# Tuning a minibinder against UPF0235 protein ED208_08340

An arginine stands out on a strand of the target, UPF0235 protein ED208_08340 from Gammaproteobacteria, offering a binder both a charged tip and a long stem to lean on.

Target sequence: MSAPLRLPLKVAPKASRNAVTGWMGETLKLSVTVAPEKGKANQAVVDLLCEVLHLPKSAVRIVRGETSTSKLAEIDGLDAQELHRRLSR

Starting binder: DEEEEDEDDAYFRVIFRALEEIAGLEEPPEFENPRVQAFYRRLRRAAKKGDRREARRLYRQLSREDREAADELVDILFDGLEEIEERRR

The two are predicted to dock like this:
């Protein structure tokens, strides 16, 4: 089994829309419309990543920073090159 | 062997970049947790010497001993890096 891709995130809550907003070095910047309450923001992040990367919900999870704007996602089924390719489209 | 990337290594990659940027500042981040403060001092010293392996070892030690403290360190370093990158743009 291949290891999952681990992707550092910086998440801005209470934004006007859910979106990938850019990169901070190797950290992906996201915005979500939900308030910073931990459970809601994490689910919104997972939903957004699945949408933009075209992955099932089972492929994406938050494994660090569950209570923080700085989070780590694990992503199954992609490597780093494919991740960057999907985000560039 | 040394070099399967796990969740700590994924975070460490971006933390080390932040440490390098922040280590040159006259106003280092403030940490309320004394354990985080102590680890930050050691991490900063390693980063100033370019000793990535030592910095990685220290971060991984903190993460194993106190996951919440490690997450706090990450959050503050990412905030600092984000501010630096915003000023560059």
């Amino acid at each position: 089994m291949s290891a999952p891709l681990r992707l550092p995130l910086k998440v801005a809550p209470k934004a006007s829309r859910n979106a990938v907003t850019g990169w901070m070095g190797e950290t992906l910047k996201l915005s979500v419309t939900v308030a910073p309450e931990k459970g809601k923001a994490n689910q919104a992040v997972v939903d957004l990543l699945c949408e933009v990367l075209h992955l099932p919900k089972s492929a994406v999870r938050i494994v660090r920073g569950e209570t923080s704007t700085s989070k780590l996602a694990e992503i199954d089924g992609l490597d780093a090159q494919e991740l960057h390719r999907r985000l560039s489209r | 062997d040394e070099e399967e990337e796990d969740e700590d290594d994924a975070y460490f990659r971006v933390i080390f970049r932040a440490l390098e940027e922040i280590a040159g500042l006259e106003e280092p981040p403030e940490f309320e947790n004394p354990r985080v403060q102590a680890f930050y001092r050691r991490l900063r010293r390693a980063a100033k010497k370019g000793d990535r392996r030592e910095a990685r070892r220290l971060y991984r030690q903190l993460s194993r001993e106190d996951r919440e403290a490690a997450d706090e360190l990450v959050d503050i370093l990412f905030d600092g890096l984000e501010e630096i990158e915003e000023r560059r743009r």

That arginine is target Arg64, and the 89-residue binder meets the site mainly through helices 1 and 4. All structures and outcomes here are computed, not measured. Each mutant alters the working design, the best binder so far, and is compared with it. Residues belong to the binder unless labelled as the target's.

## Arginine 13 to serine, leucine 81 to isoleucine, glutamate 82 to tyrosine

What happens when both interface helices change?

Result: Predicted binding is greatly reduced. Arg13 originally pairs with target Glu26, Glu82 pairs with target Lys29, and Leu81 rests on target Met24. Losing two salt bridges may be responsible, but the mutant cannot be placed reliably.

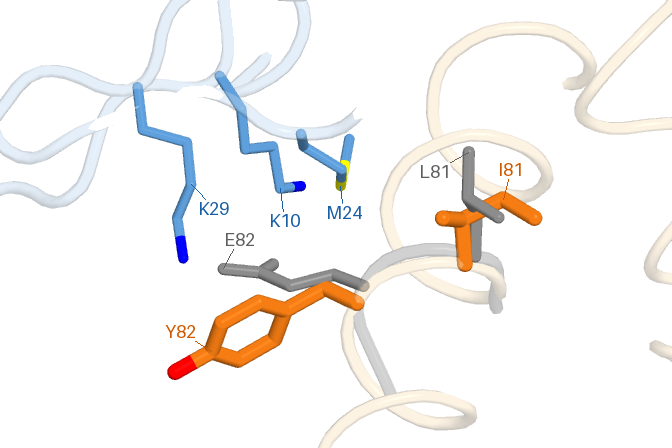
Glutamate 82 to tyrosine and leucine 81 to isoleucine, overlaid on the earlier pose (old gray, new orange), with target Lys10, Met24 and Lys29 (blue). The close-ups each come from a single predicted structure, whose polar contacts are dashed; a bond that most other predictions lack is treated as absent in the text.

## Aspartate 71 to tyrosine, aspartate 79 to glutamate

How does helix 4 take larger side chains?

Result: Predicted affinity decreases sharply, leaving no trustworthy pose. Asp71 and Asp79 normally pair with target Arg64 and Lys10, respectively. An uncharged ring or a longer acid could upset that arrangement.

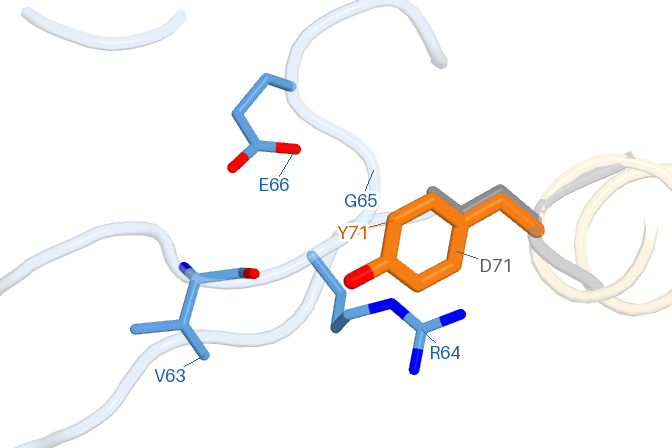
Aspartate 71 to tyrosine, overlaid on the earlier pose near target Arg64 and Glu66.

## Arginine 67 to lysine, aspartate 71 to asparagine

What about conservative replacements in helix 4?

Result: Predicted binding is again greatly reduced, and the new contacts are uncertain. Lysine may miss Arg67's hydrogen bond to the target Val63 backbone, while neutral asparagine cannot reproduce Asp71's salt bridge.

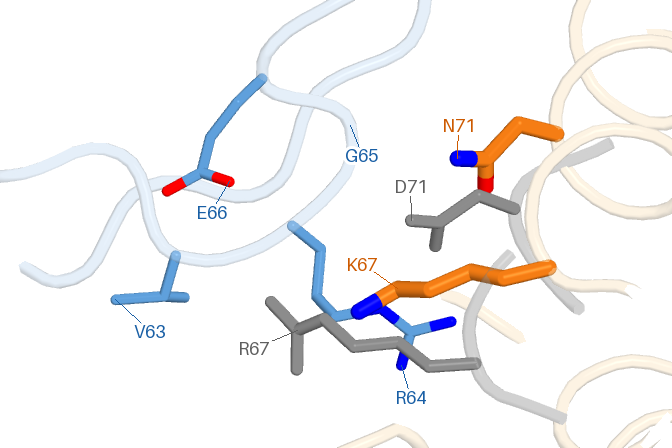
Arginine 67 to lysine and aspartate 71 to asparagine, near target Val63 and Arg64.

## Glutamate 32 to lysine, phenylalanine 78 to methionine

What follows from reversing a loop charge and removing a helix 4 ring?

Result: Predicted affinity increases, and both replacements are kept. Phe78 lies against target Lys10, Met24 and Ser70, whereas Met78 meets target Met24 and Thr27. Flexible methionine may fit better, though position 32, which makes no lasting contact, could also contribute.

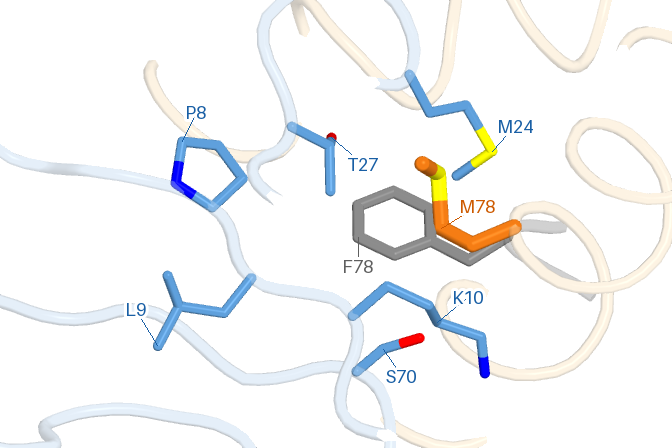
Phenylalanine 78 to methionine, among target Lys10, Met24, Thr27 and Ser70.

## Glutamate 7 to proline, tyrosine 11 to methionine

How does a less polar helix 1 fare?

Result: Predicted binding is improved, making this the working design. Pro7 gives up glutamate's salt bridge to target Arg64 and nestles against target Arg6, Val63 and Arg64. Met11 loses tyrosine's hydrogen bonds to the target backbone but still touches target Arg64 and Leu72. Asp71 loses its salt bridge, while Arg67 gains one with target Glu66. Nonpolar fit may offset the losses.

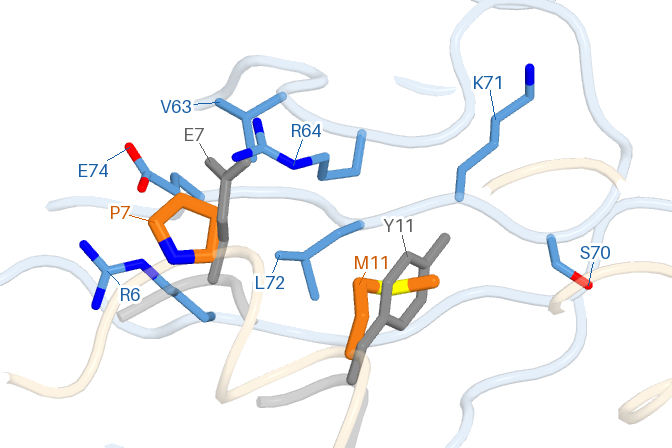
Glutamate 7 to proline and tyrosine 11 to methionine, near target Arg6, Arg64 and Leu72.

## Proline 7 to arginine, glutamate 72 to tyrosine, glutamate 82 to aspartate

What does a less negative binder do?

Result: Predicted affinity increases, and all three replacements carry forward. Unlike proline, Arg7 pairs with target Glu74, while lying along target Val63 and Leu72. Asp6 also gains a salt bridge to target Arg6, and Asp71 regains its own. Positions 72 and 82 keep their contacts, so Arg7 is the likeliest contributor, though not tested alone.

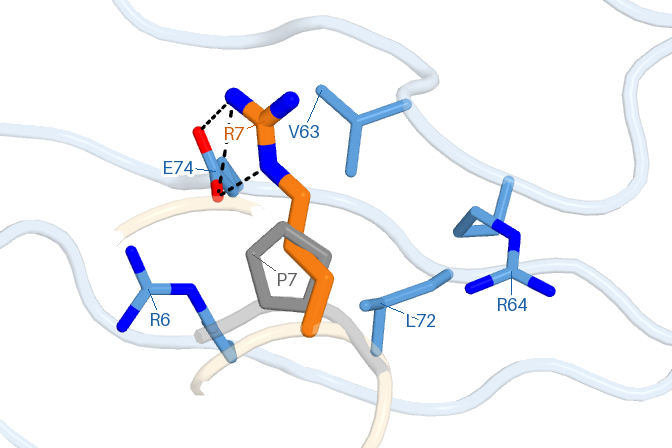
Proline 7 to arginine, beside target Val63, Leu72 and Glu74.

## Aspartate 71 to glutamate, valine 74 to leucine, leucine 81 to isoleucine

Does shape matter in helix 4 when charge is preserved?

Result: Predicted binding is greatly reduced, with no dependable pose. Asp71 hydrogen-bonds to the target Gly65 backbone, Val74 grazes target Ser70, and Leu81 touches target Met24. Longer or differently branched side chains may spoil this fit.

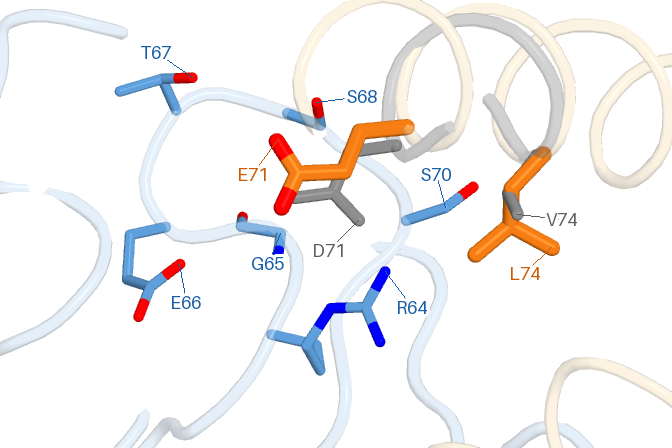
Aspartate 71 to glutamate and valine 74 to leucine, overlaid on the earlier pose near target Gly65 and Ser70.

## Glutamate 4 to phenylalanine, methionine 11 to tyrosine, serine 63 to lysine

What comes of extra bulk in helices 1 and 3?

Result: Predicted affinity decreases steeply, and the placement is unresolved. Glu4 skims target Arg64, Ser63 hydrogen-bonds to it, and Met11 touches target Leu72. Lys63 might repel that arginine. Tyr11 fits the starting design, so it is hard to blame alone.

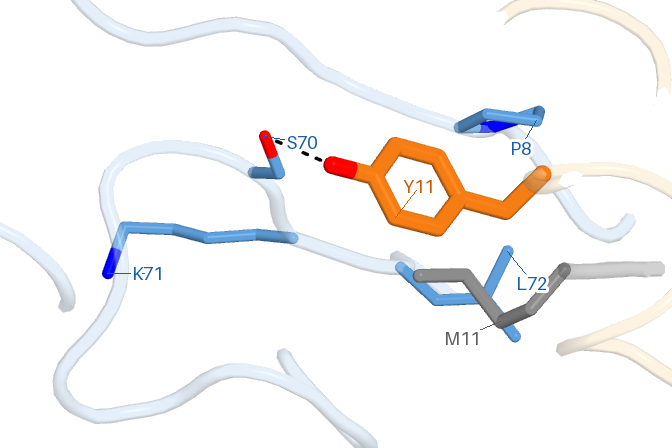
Methionine 11 to tyrosine, near target Pro8 and Leu72.

## Alanine 10 to valine, aspartate 82 to glutamate

What if each interface helix gains a little volume?

Result: Predicted binding is improved, and both replacements stay. Val10 retains alanine's contacts with target Arg6 and Leu72 and adds target Pro8, plausibly filling a nonpolar space. Either acid at 82 pairs with target Lys29. Target Arg64 gains a hydrogen bond with Glu4 but loses its bonds to Ser63 and Asp71.

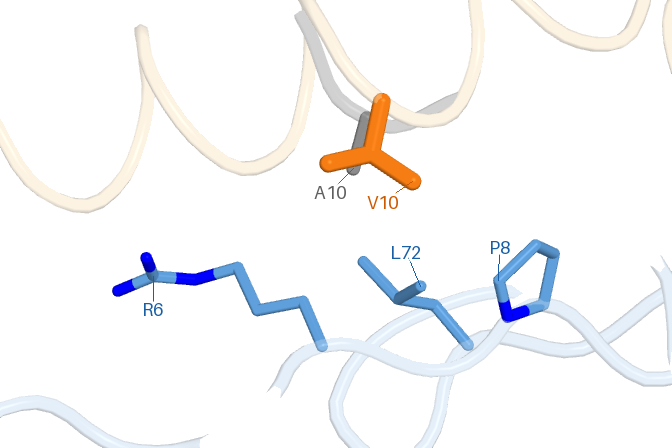
Alanine 10 to valine, among target Arg6, Pro8 and Leu72.

## Arginine 7 to proline, serine 63 to asparagine

How does proline fare now, alongside a helix 3 replacement?

Result: Predicted affinity decreases. Pro7 touches target Arg6 and Arg64 but forfeits the salt bridge to target Glu74, a plausible cost. Asn63 loses serine's faint contact with target Arg64.

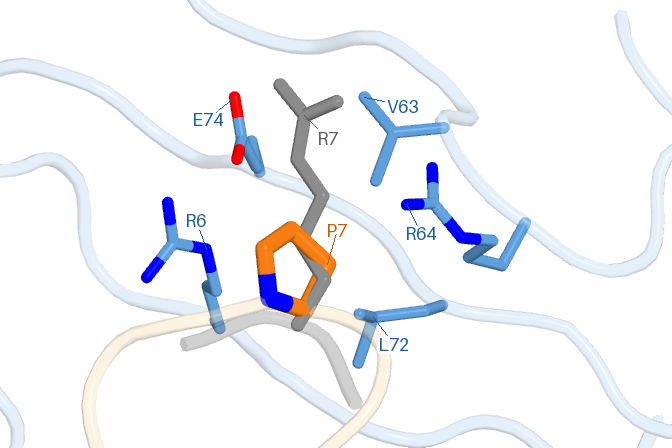
Arginine 7 to proline, near target Arg6, Arg64 and Glu74.

## Phenylalanine 39 to tyrosine, glutamate 68 to lysine

Do a helix 2 hydroxyl and a helix 4 charge reversal register?

Result: Predicted binding is essentially unchanged, and neither is kept. Neither position engages the target steadily, before or after.

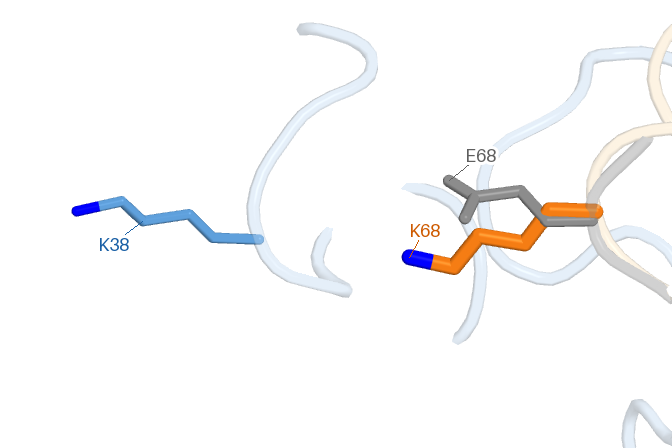
Glutamate 68 to lysine, with target Lys38.

## Glutamate 4 to histidine, arginine 13 to asparagine

What if helix 1 carries two fewer charges?

Result: Predicted binding is reduced. Glu4 pairs with target Arg64 and Arg13 with target Glu26, while neither newcomer holds a contact. One or both bridges probably matter.

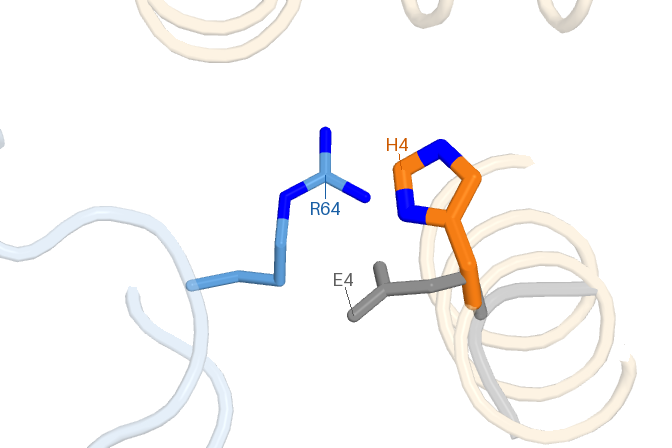
Glutamate 4 to histidine, beside target Arg64.

## Glutamine 37 to arginine, alanine 38 to arginine

What does positive charge on helix 2 do?

Result: Predicted affinity holds about level, so the working design stands. Old and new side chains alike lie away from the target.

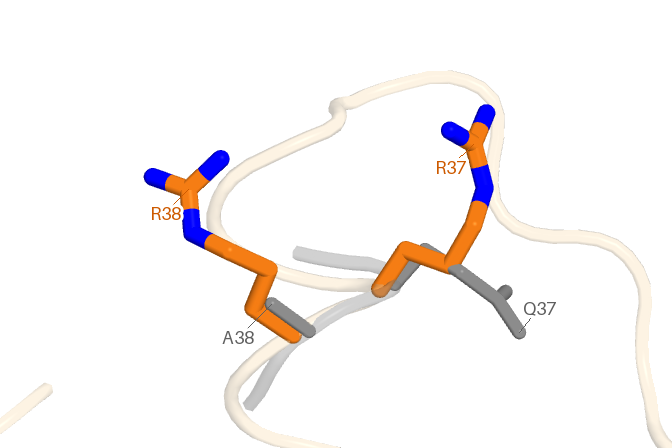
Glutamine 37 to arginine and alanine 38 to arginine, with no target residue close enough to draw.

## Glycine 24 to glutamate, glutamate 68 to lysine

And an acid on helix 1 with a base on helix 4?

Result: Predicted binding is about the same, and neither is adopted. Both positions remain without stable target contacts.

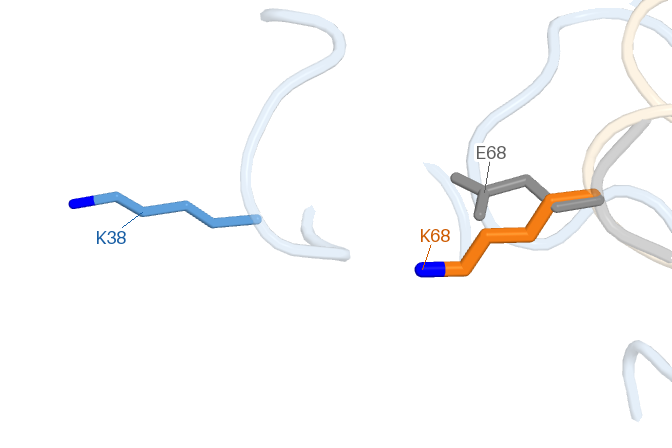
Glutamate 68 to lysine, shown with target Lys38.

## Arginine 7 to glutamate, proline 28 to glutamate, glutamate 68 to alanine

What happens when the acids are redistributed?

Result: Predicted affinity decreases. Glu7 still lies against target Val63 and Leu72 but faces target Glu74 with a like charge, probably turning attraction into repulsion. Positions 28 and 68 stay out of contact.

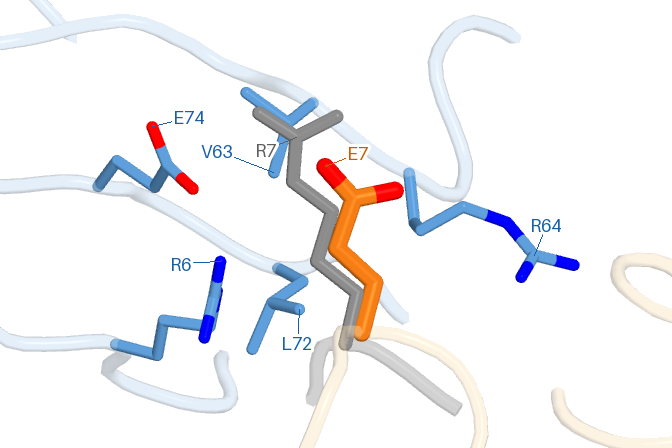
Arginine 7 to glutamate, near target Val63, Leu72 and Glu74.

## Arginine 7 to phenylalanine, arginine 67 to aspartate

How do a ring and an acid compare with two arginines?

Result: Predicted binding is greatly reduced. Phe7 touches target Glu74 but cannot form arginine's salt bridge. Short Asp67 only brushes target Arg64, which Arg67 leans on. Both losses may count.

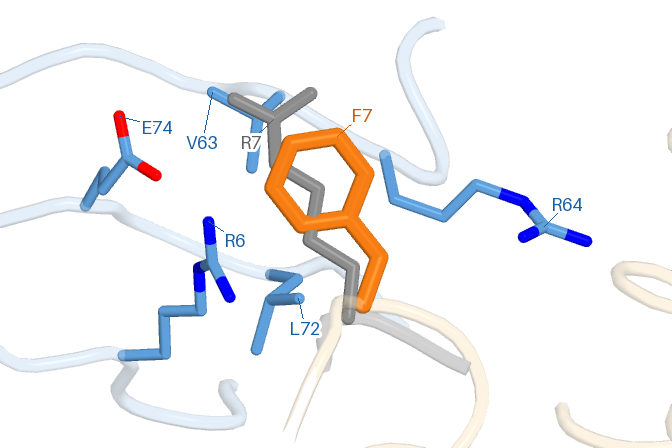
Arginine 7 to phenylalanine, beside target Arg6, Leu72 and Glu74.

## Arginine 7 to serine, aspartate 75 to tyrosine

What if helix 1 loses bulk while helix 4 gains it?

Result: Predicted affinity decreases sharply. Asp75 pairs with target Lys10 and hydrogen-bonds to target Thr69 and Ser70. Tyr75 loses this network, and Ser7 loses arginine's salt bridge. Both make only glancing contacts, which likely explains the drop.

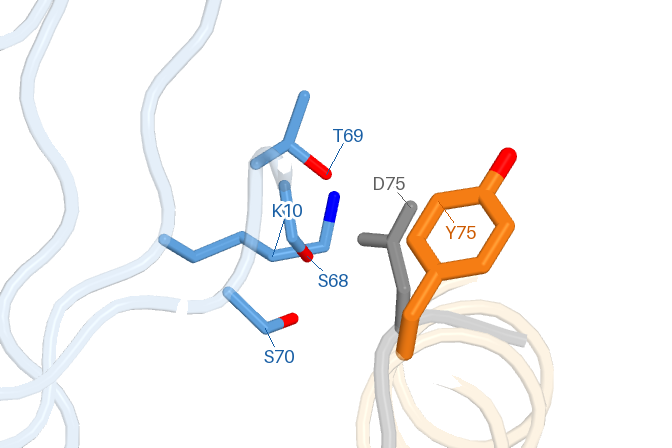
Aspartate 75 to tyrosine, near target Lys10, Thr69 and Ser70.

## Arginine 67 to glutamate, valine 74 to leucine

How does helix 4 respond to another acid and a larger nonpolar residue?

Result: Predicted binding is greatly reduced. Yet Glu67 turns a like-charge encounter with target Arg64 into a salt bridge, and Leu74 meets target Ser70 more fully than valine. Glu4 loses its bonds to target Arg64, but the contacts do not clearly explain so large a decrease.

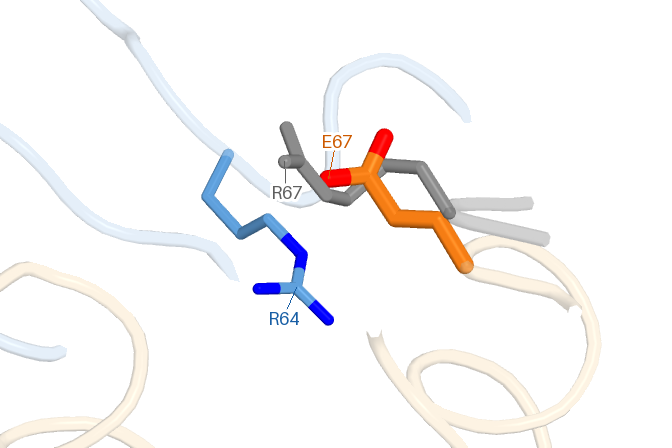
Arginine 67 to glutamate, beside target Arg64.

## What this target wants

The best design carries Arg7, Val10, Met11, Lys32, Tyr72 and Met78, and its predicted binding is greatly improved over the start.

Final sequence: DEEEEDRDDVMFRVIFRALEEIAGLEEPPEFKNPRVQAFYRRLRRAAKKGDRREARRLYRQLSREDREAADYLVDILMDGLEEIEERRR

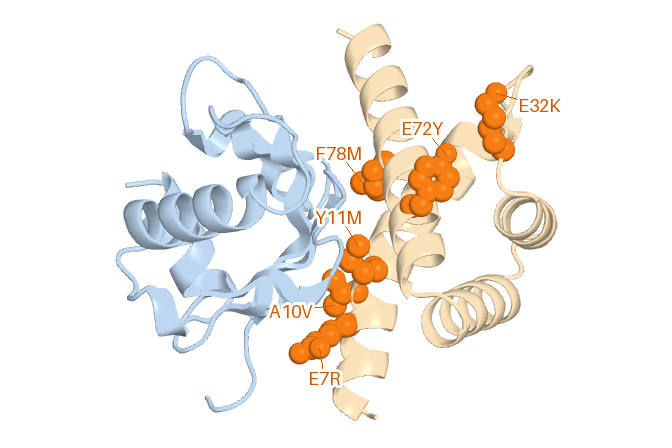
The final complex, with the target pale blue, the binder pale orange and side chains that differ from the start as orange spheres.

Because replacements come in groups, individual preferences are inferences. On helix 1, the predictions favor arginine at 7 to reach target Glu74, and modest nonpolar residues at 10 and 11 against target Leu72. Around them, acids at 4, 6 and 8 meet target Arg6 and Arg64, and Arg13 meets target Glu26.

On helix 4, they favor Arg67 against target Arg64 and short aspartates at 71 and 75 for hydrogen bonds to the target backbone. Acids at 75, 79 and 82 face target Lys10 and Lys29, and Leu81 covers target Met24. Methionine is favored at 78, although it is not among the final contacts.

The predictions argue against rings at 71 or 75, acids at 7 or 67, and assuming that conservative interface replacements are safe. Changing charges away from the interface makes little predicted difference.